The binder covers a surface built largely of β-strands on an iron-sulfur cluster biosynthesis family protein from Allobaculum. Its two strands each pair with a target strand, while its second helix lies against a neighboring loop and the strands flanking it. All structures and binding effects described here are computed, and none has been measured.

Target sequence: MLTITDAAANVLKPMLEENHADGLMATLHQTCCSAAPVFQMVRYEEGDKPVEINGIKVLMDEDTAKYCDDAFVDLQNGELMVFAPAEGGGCGCGGHHDH

Starting binder, the first baseline: MKKRKIKKSILLAPMIDPNNDGGYPIFRMVEVTPEDVEEKVKEILEEFKEKYGEEYPEKYEAYKEILEEVVEEIKAMQ

Structure prediction before any mutation:
């Protein structure tokens, strides 16, 4: 389950309110070697089933939720940061010489 | 089901923590609009390349690919 610290949630709540949003939506963007989510502040529609994490609603599909399972959002030096799970070494890591 | 209304997009700008023994990615959240996303991604990638491009060229290329795709998607969302 994605984690949001108290410090991050306290910054995210006013941001959502200022943008007239109900919560976040996360989508996952992948290449062969790397992945990163994109967040969007959205108004939800009927049928949307966001999870609530530390008072913040986050809508994720199955693949995005799996990626974020070990990730967390924190506030560091006044900036919102995402700490994502370790990548499996990526393409070409270590003496790769084929393909 | 009805389409969600998107109020603002948030990019994840990649960073590398020199104290990161586990190799996990770290991102900084950057608010963007369809109008400024291309310029902001250019700035993010230039900073990453300057700081990390020689040591982590494969990560640079991977994140460049991801962020360029994100630029096109956000511009299409209006």
């Amino acid at each position: 389950m994605l984690t949001i610290t108290d410090a991050a949630a306290n910054v995210l709540k006013p941001m959502l309110e200022e943008n007239h949003a109900d919560g976040l939506m996360a989508t996952l963007h992948q290449t062969c070697c790397s992945a990163a989510p994109v967040f969007q502040m959205v108004r939800y529609e009927e049928g949307d089933k966001p999870v609530e994490i530390n008072g913040i609603k986050v809508l994720m599909d199955e693949d995005t939720a799996k990626y974020c399972d070990d990730a967390f959002v924190d506030l560091q030096n006044g900036e919102l940061m995402v700490f994502a799970p370790a990548e499996g070494g990526g393409c070409g890591c270590g003496g790769h010489h084929d393909h | 089901m009805k389409k969600r209304k998107i109020k603002k997009s948030i990019l994840l700008a990649p960073m590398i923590d020199p104290n990161n023994d586990g190799g996990y990615p770290i991102f900084r959240m950057v608010e963007v609009t369809p109008e400024d996303v291309e310029e902001k991604v250019k700035e993010i990638l230039e900073e990453f390349k300057e700081k990390y491009g020689e040591e982590y060229p494969e990560k640079y290329e991977a994140y460049k690919e991801i962020l360029e795709e994100v630029v096109e998607e956000i511009k299409a969302m209006q």

## Mutant 1: I26L

Binder I26, on the second strand, rests against target F83. Following I26L, predicted binding is essentially unaltered, and the baseline stays. Leucine keeps that contact and, along with binder R28, reaches target M81, apparently to little benefit.

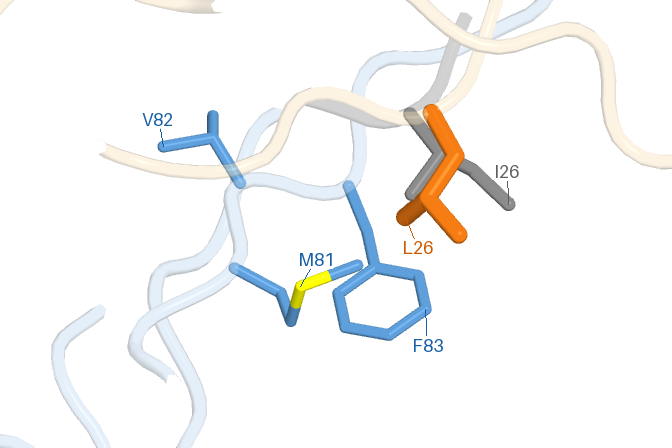
I26L beside target M81, V82 and F83, with the old side chain gray, the new one orange and target residues blue. Dashes in these pictures mark polar contacts in a single prediction; only those that persist from model to model count as bonds in the text.

## Mutant 2: I6T/M29L

On the first strand, binder I6 touches target Q40 and V42; on the second, M29 lies among target F39, V73, L80 and V82. In the modelled complex, I6T/M29L binds less favorably than the baseline and is dropped. Threonine only grazes the target, and leucine gains target M81 but loses F39 and V73. A backbone hydrogen bond from binder K5 to target R43 also disappears. Poorer nonpolar packing at either site could be responsible.

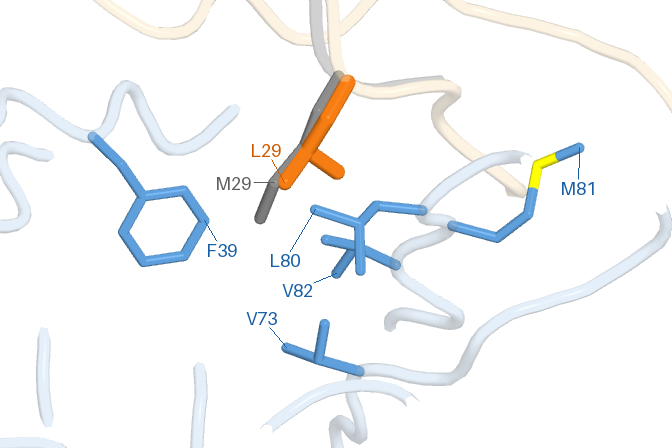
M29L with target F39, V73, L80, M81 and V82.

## Mutant 3: R4V/I66V

Binder R4, in a loop, forms a salt bridge with target D48 and touches M25 and L59. Binder I66, on the second helix, meets target T31 and S34 through A36. R4V/I66V is a predicted impairment and is not kept. V4 touches only target R43, while V66 contacts target H29, T31 and A36. The lost salt bridge is a plausible cause, though its effect is not isolated.

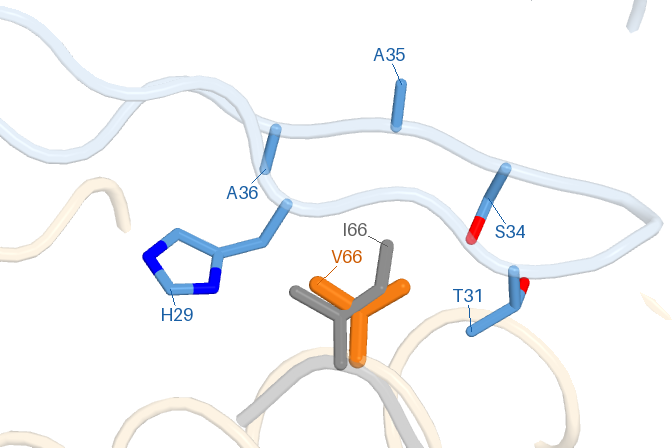
I66V with target H29, T31, S34, A35 and A36.

## Mutant 4: I10F/P25E/M77Q

The binder's first-strand I10 sits against target F39 and M41, its second-strand P25 against A84 and E87, and its helical M77 just brushes Q40. For I10F/P25E/M77Q, the computed affinity improves, making this the new baseline. The larger F10 ring also reaches target M15, and the Q77 amide hydrogen-bonds to target Q40. E25 keeps the backbone bond to target A84 and touches A86, which gains a backbone bond to binder G23. Both fuller packing and added hydrogen bonding may contribute.

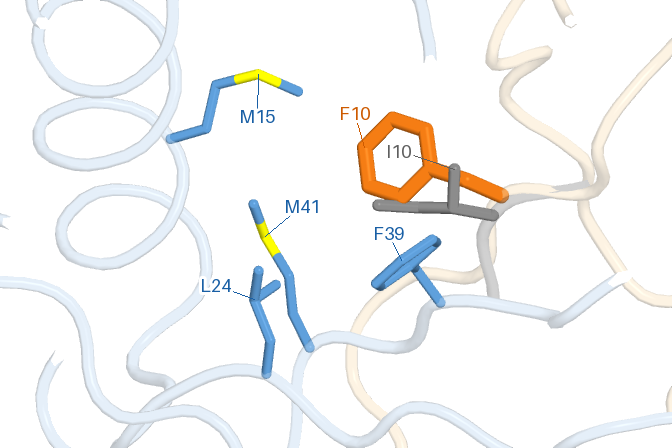
I10F with target M15, L24, F39 and M41.

## Mutant 5: I26M

Binder I26 still leans on target F83. Assuming the binder acquires I26M, the complex is expected to be about as stable as before, so isoleucine stays. Like leucine, methionine adds target M81, suggesting that several nonpolar shapes serve equally here.

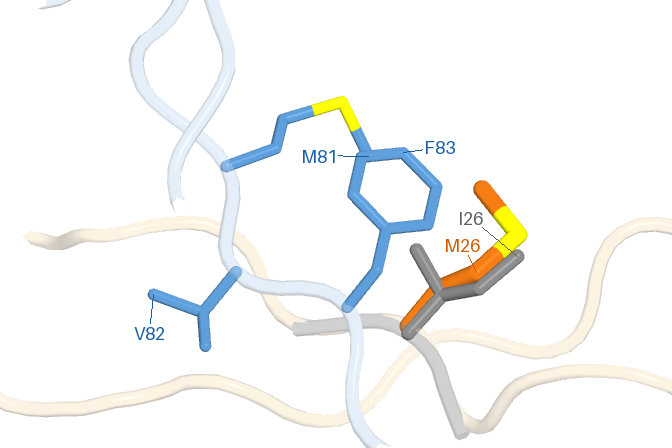
I26M with target M81, V82 and F83.

## Mutant 6: L12R

Binder L12, on the first strand, fits against target P37, F39 and V82. With L12R, the binder is predicted to grip the target less well, and the replacement is discarded. Arginine touches target A36 and P37 but leaves F39 and V82. Its charge probably suits this nonpolar patch poorly.

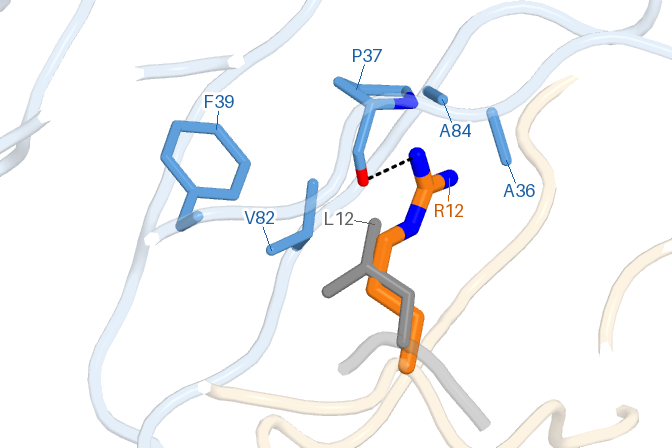
L12R with target A36, P37, F39, V82 and A84.

## Mutant 7: K7L/L12P

Binder K7, on the first strand, touches target N19, A21, M41 and the similarly charged R43, while binder L12 occupies the same nonpolar patch. Following K7L/L12P, predicted binding is enhanced, and both replacements enter the baseline. L7 keeps the backbone bond to target M41 and lies against N19, A21, V42 and R43. P12 meets target A36, P37 and V38, and binder F27 gains target P37. Relief of charge repulsion, the fit of the proline ring, or both may explain the gain.

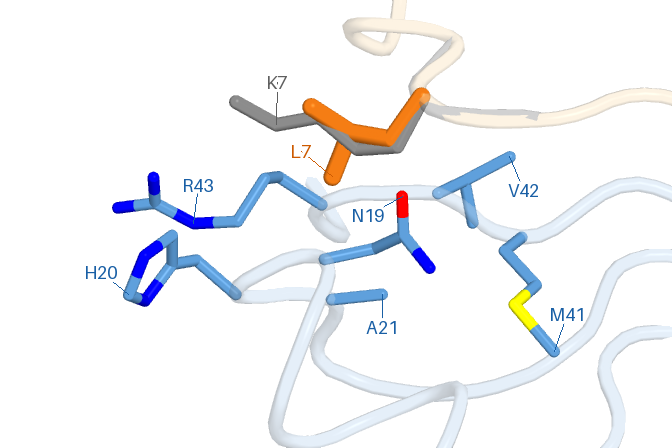
K7L with target N19, H20, A21, M41, V42 and R43.

## Mutant 8: A62D

Binder A62, on the second helix, scarcely reaches target T31 and S34. In the modelled complex, A62D binds more favorably than the baseline and replaces it. Aspartate contacts target S34 and hydrogen-bonds to it, so the gain likely comes from giving this loop serine a polar partner.

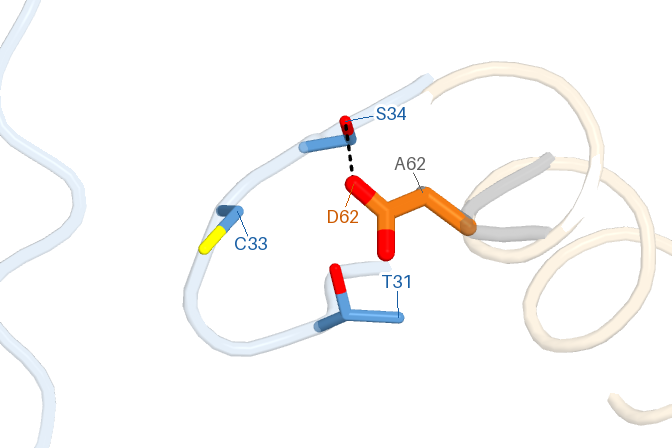
A62D with target T31, C33 and S34.

## Mutant 9: R28D

Binder R28, on the second strand, forms a salt bridge with target E79. The prediction for R28D is an impairment, and arginine is retained. Aspartate puts a negative charge beside that glutamate, presumably turning attraction into repulsion.

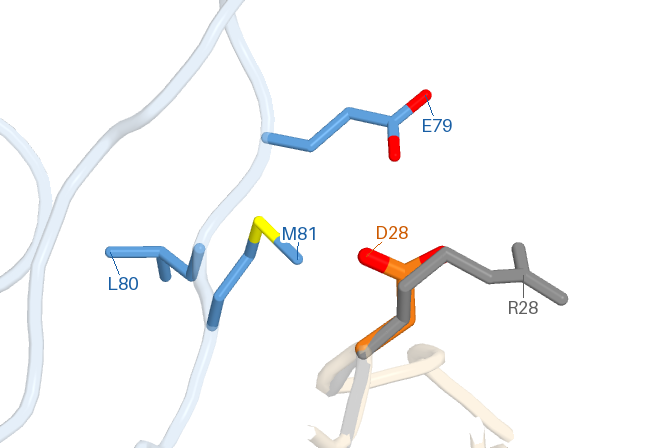
R28D with target E79, L80 and M81.

## Mutant 10: P12I

Binder P12 lies along target A36, P37 and V38. For P12I, the computed affinity declines, so proline stays. Isoleucine keeps only target A36, which suggests that shape matters here as well as nonpolar character.

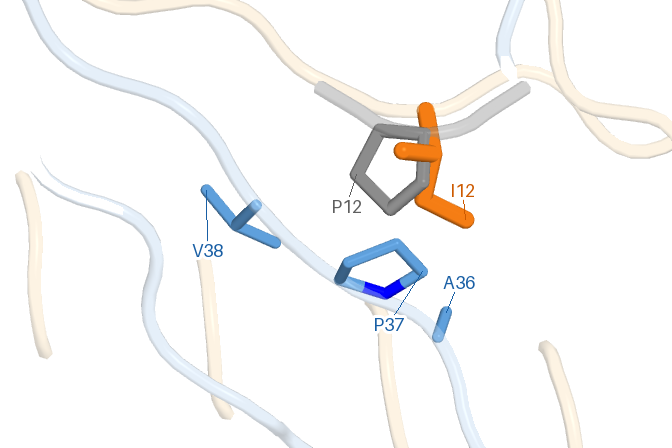
P12I with target A36, P37 and V38.

## Mutant 11: G23L

Binder G23, in a loop, makes a backbone hydrogen bond with target A86. If the binder acquires G23L, the complex is expected to remain about as stable, and the baseline is unchanged. The bond persists and the leucine side chain finds no partner, which probably explains the indifference.

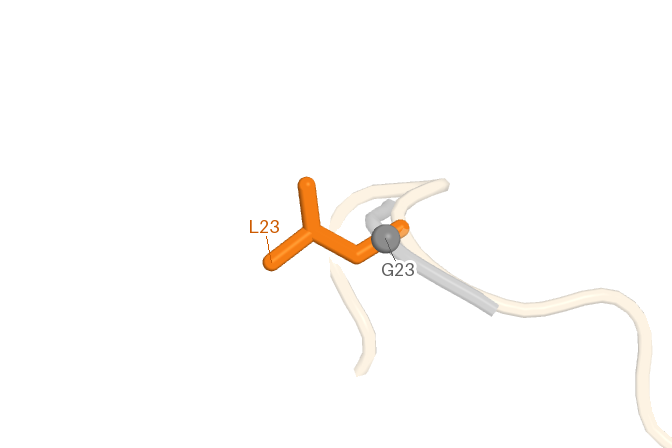
G23L, with no target residue near enough to be drawn.

## Mutant 12: F27Y/K59E/D62A

Binder F27, on the second strand, covers target A36 and P37. On the binder's second helix, K59 skims target S34 and D62 hydrogen-bonds to it. With F27Y/K59E/D62A, the predicted grip weakens, and none is kept. Y27 adds a hydrogen bond to the backbone of target A35, E59 has no lasting contact, and A62 loses the serine bond. Reversing the favorable A62D likely contributes, although the other replacements may too.

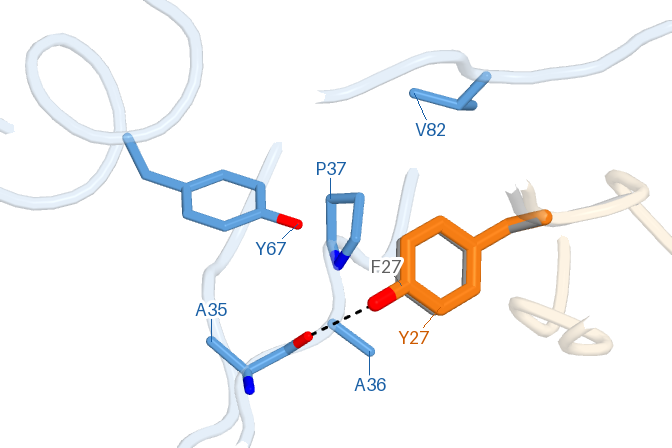
F27Y with target A35, A36, P37, Y67 and V82.

## Mutant 13: I26F/K59S/E73L

Binder I26 touches target F83, binder K59 grazes target S34, and binder E73, on the second helix, hydrogen-bonds to target H29. Following I26F/K59S/E73L, predicted binding is reduced, and the baseline stands. F26 still meets target F83, S59 makes no consistent contact, and L73 hardly reaches the histidine. The salt bridge from binder R28 to target E79 also goes. These polar losses may account for the decline.

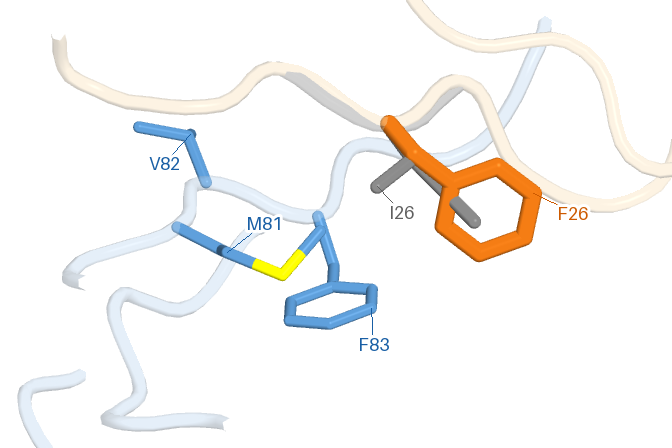
I26F with target M81, V82 and F83.

## Mutant 14: R4M/L7Y

Binder R4 pairs with target D48 and touches M25 and L59; binder L7 contacts target N19, A21, V42 and R43. In the modelled complex, R4M/L7Y binds less favorably than the baseline and is set aside. Methionine keeps the nonpolar contacts and adds target V42 but cannot form the salt bridge. Tyrosine, perhaps too bulky, loses leucine's packing and the backbone bond to target M41. Either replacement could be costly.

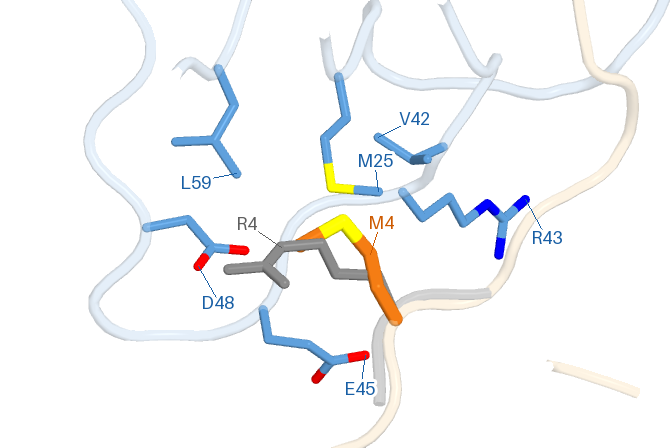
R4M with target M25, V42, R43, E45, D48 and L59.

## Mutant 15: I6V/Q77R

Binder I6 and Q77 both engage target Q40, through packing and a hydrogen bond respectively. I6V/Q77R is a computed impairment and is not carried forward. Valine maintains its contact, whereas arginine finds no stable partner. The missing hydrogen bond seems the likelier cause, though the two replacements are not tested apart.

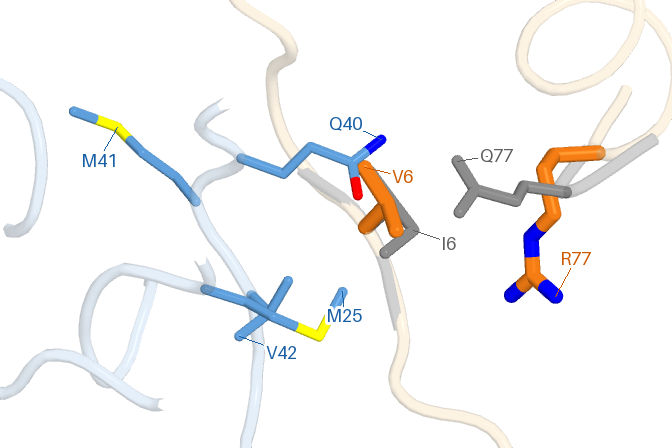
I6V/Q77R with target M25, Q40, M41 and V42.

## Mutant 16: Y24F/F27L

On the binder's second strand, Y24 touches target F72 and F83 through P85, and F27 touches target A36 and P37. For Y24F/F27L, the predicted affinity declines, leaving the baseline in place. F24 preserves tyrosine's contacts, but binder L27 and P12 both lose target P37. This points tentatively to the missing aromatic ring at position 27.

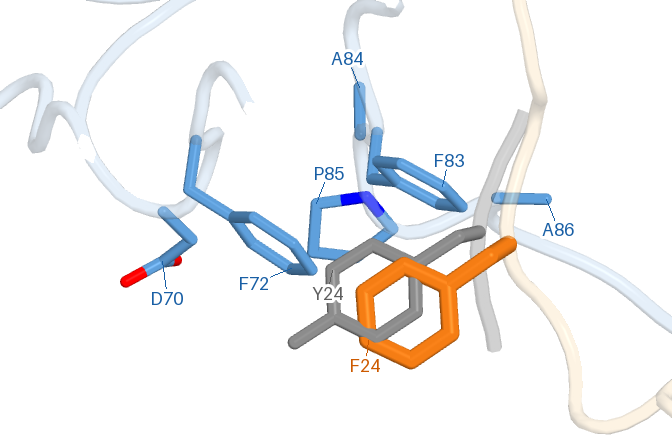
Y24F with target D70, F72, F83, A84, P85 and A86.

## The resulting design

The best design is mutant 8, which carries K7L/I10F/L12P/P25E/A62D/M77Q and is predicted to bind far better than the starting binder.

Final sequence: MKKRKILKSFLPAPMIDPNNDGGYEIFRMVEVTPEDVEEKVKEILEEFKEKYGEEYPEKYEDYKEILEEVVEEIKAQQ

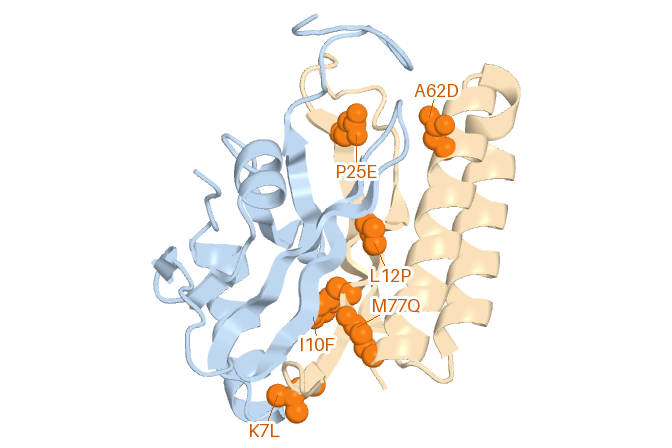
The final complex, with the target pale blue, the binder pale orange and side chains that differ from the start as orange spheres.

The predictions favor a binder whose backbone pairs with target F39, M41 and R43 on one side and with target L80, V82, A84 and A86 on the other. Along the binder's strands they favor nonpolar side chains of suitable shape: leucine at 7, proline at 12, phenylalanine at 10 and 27, and methionine at 29. Binder position 26 accepts isoleucine, leucine or methionine, and position 23 glycine or leucine.

Around this core, the models favor matched polar partners: binder D62 for target S34, R28 for E79, R4 for D48, E73 for H29 and Q77 for Q40. Single replacements support the preferences at binder positions 12, 28 and 62, while the rest are inferred from combined mutants. The predictions argue against arginine or isoleucine at 12 and a negative charge beside target E79. Less firmly, they disfavor lysine or tyrosine at 7, shorter side chains at 4 and 29, loss of the ring at 27, and replacements that remove the helix's hydrogen bonds to the target.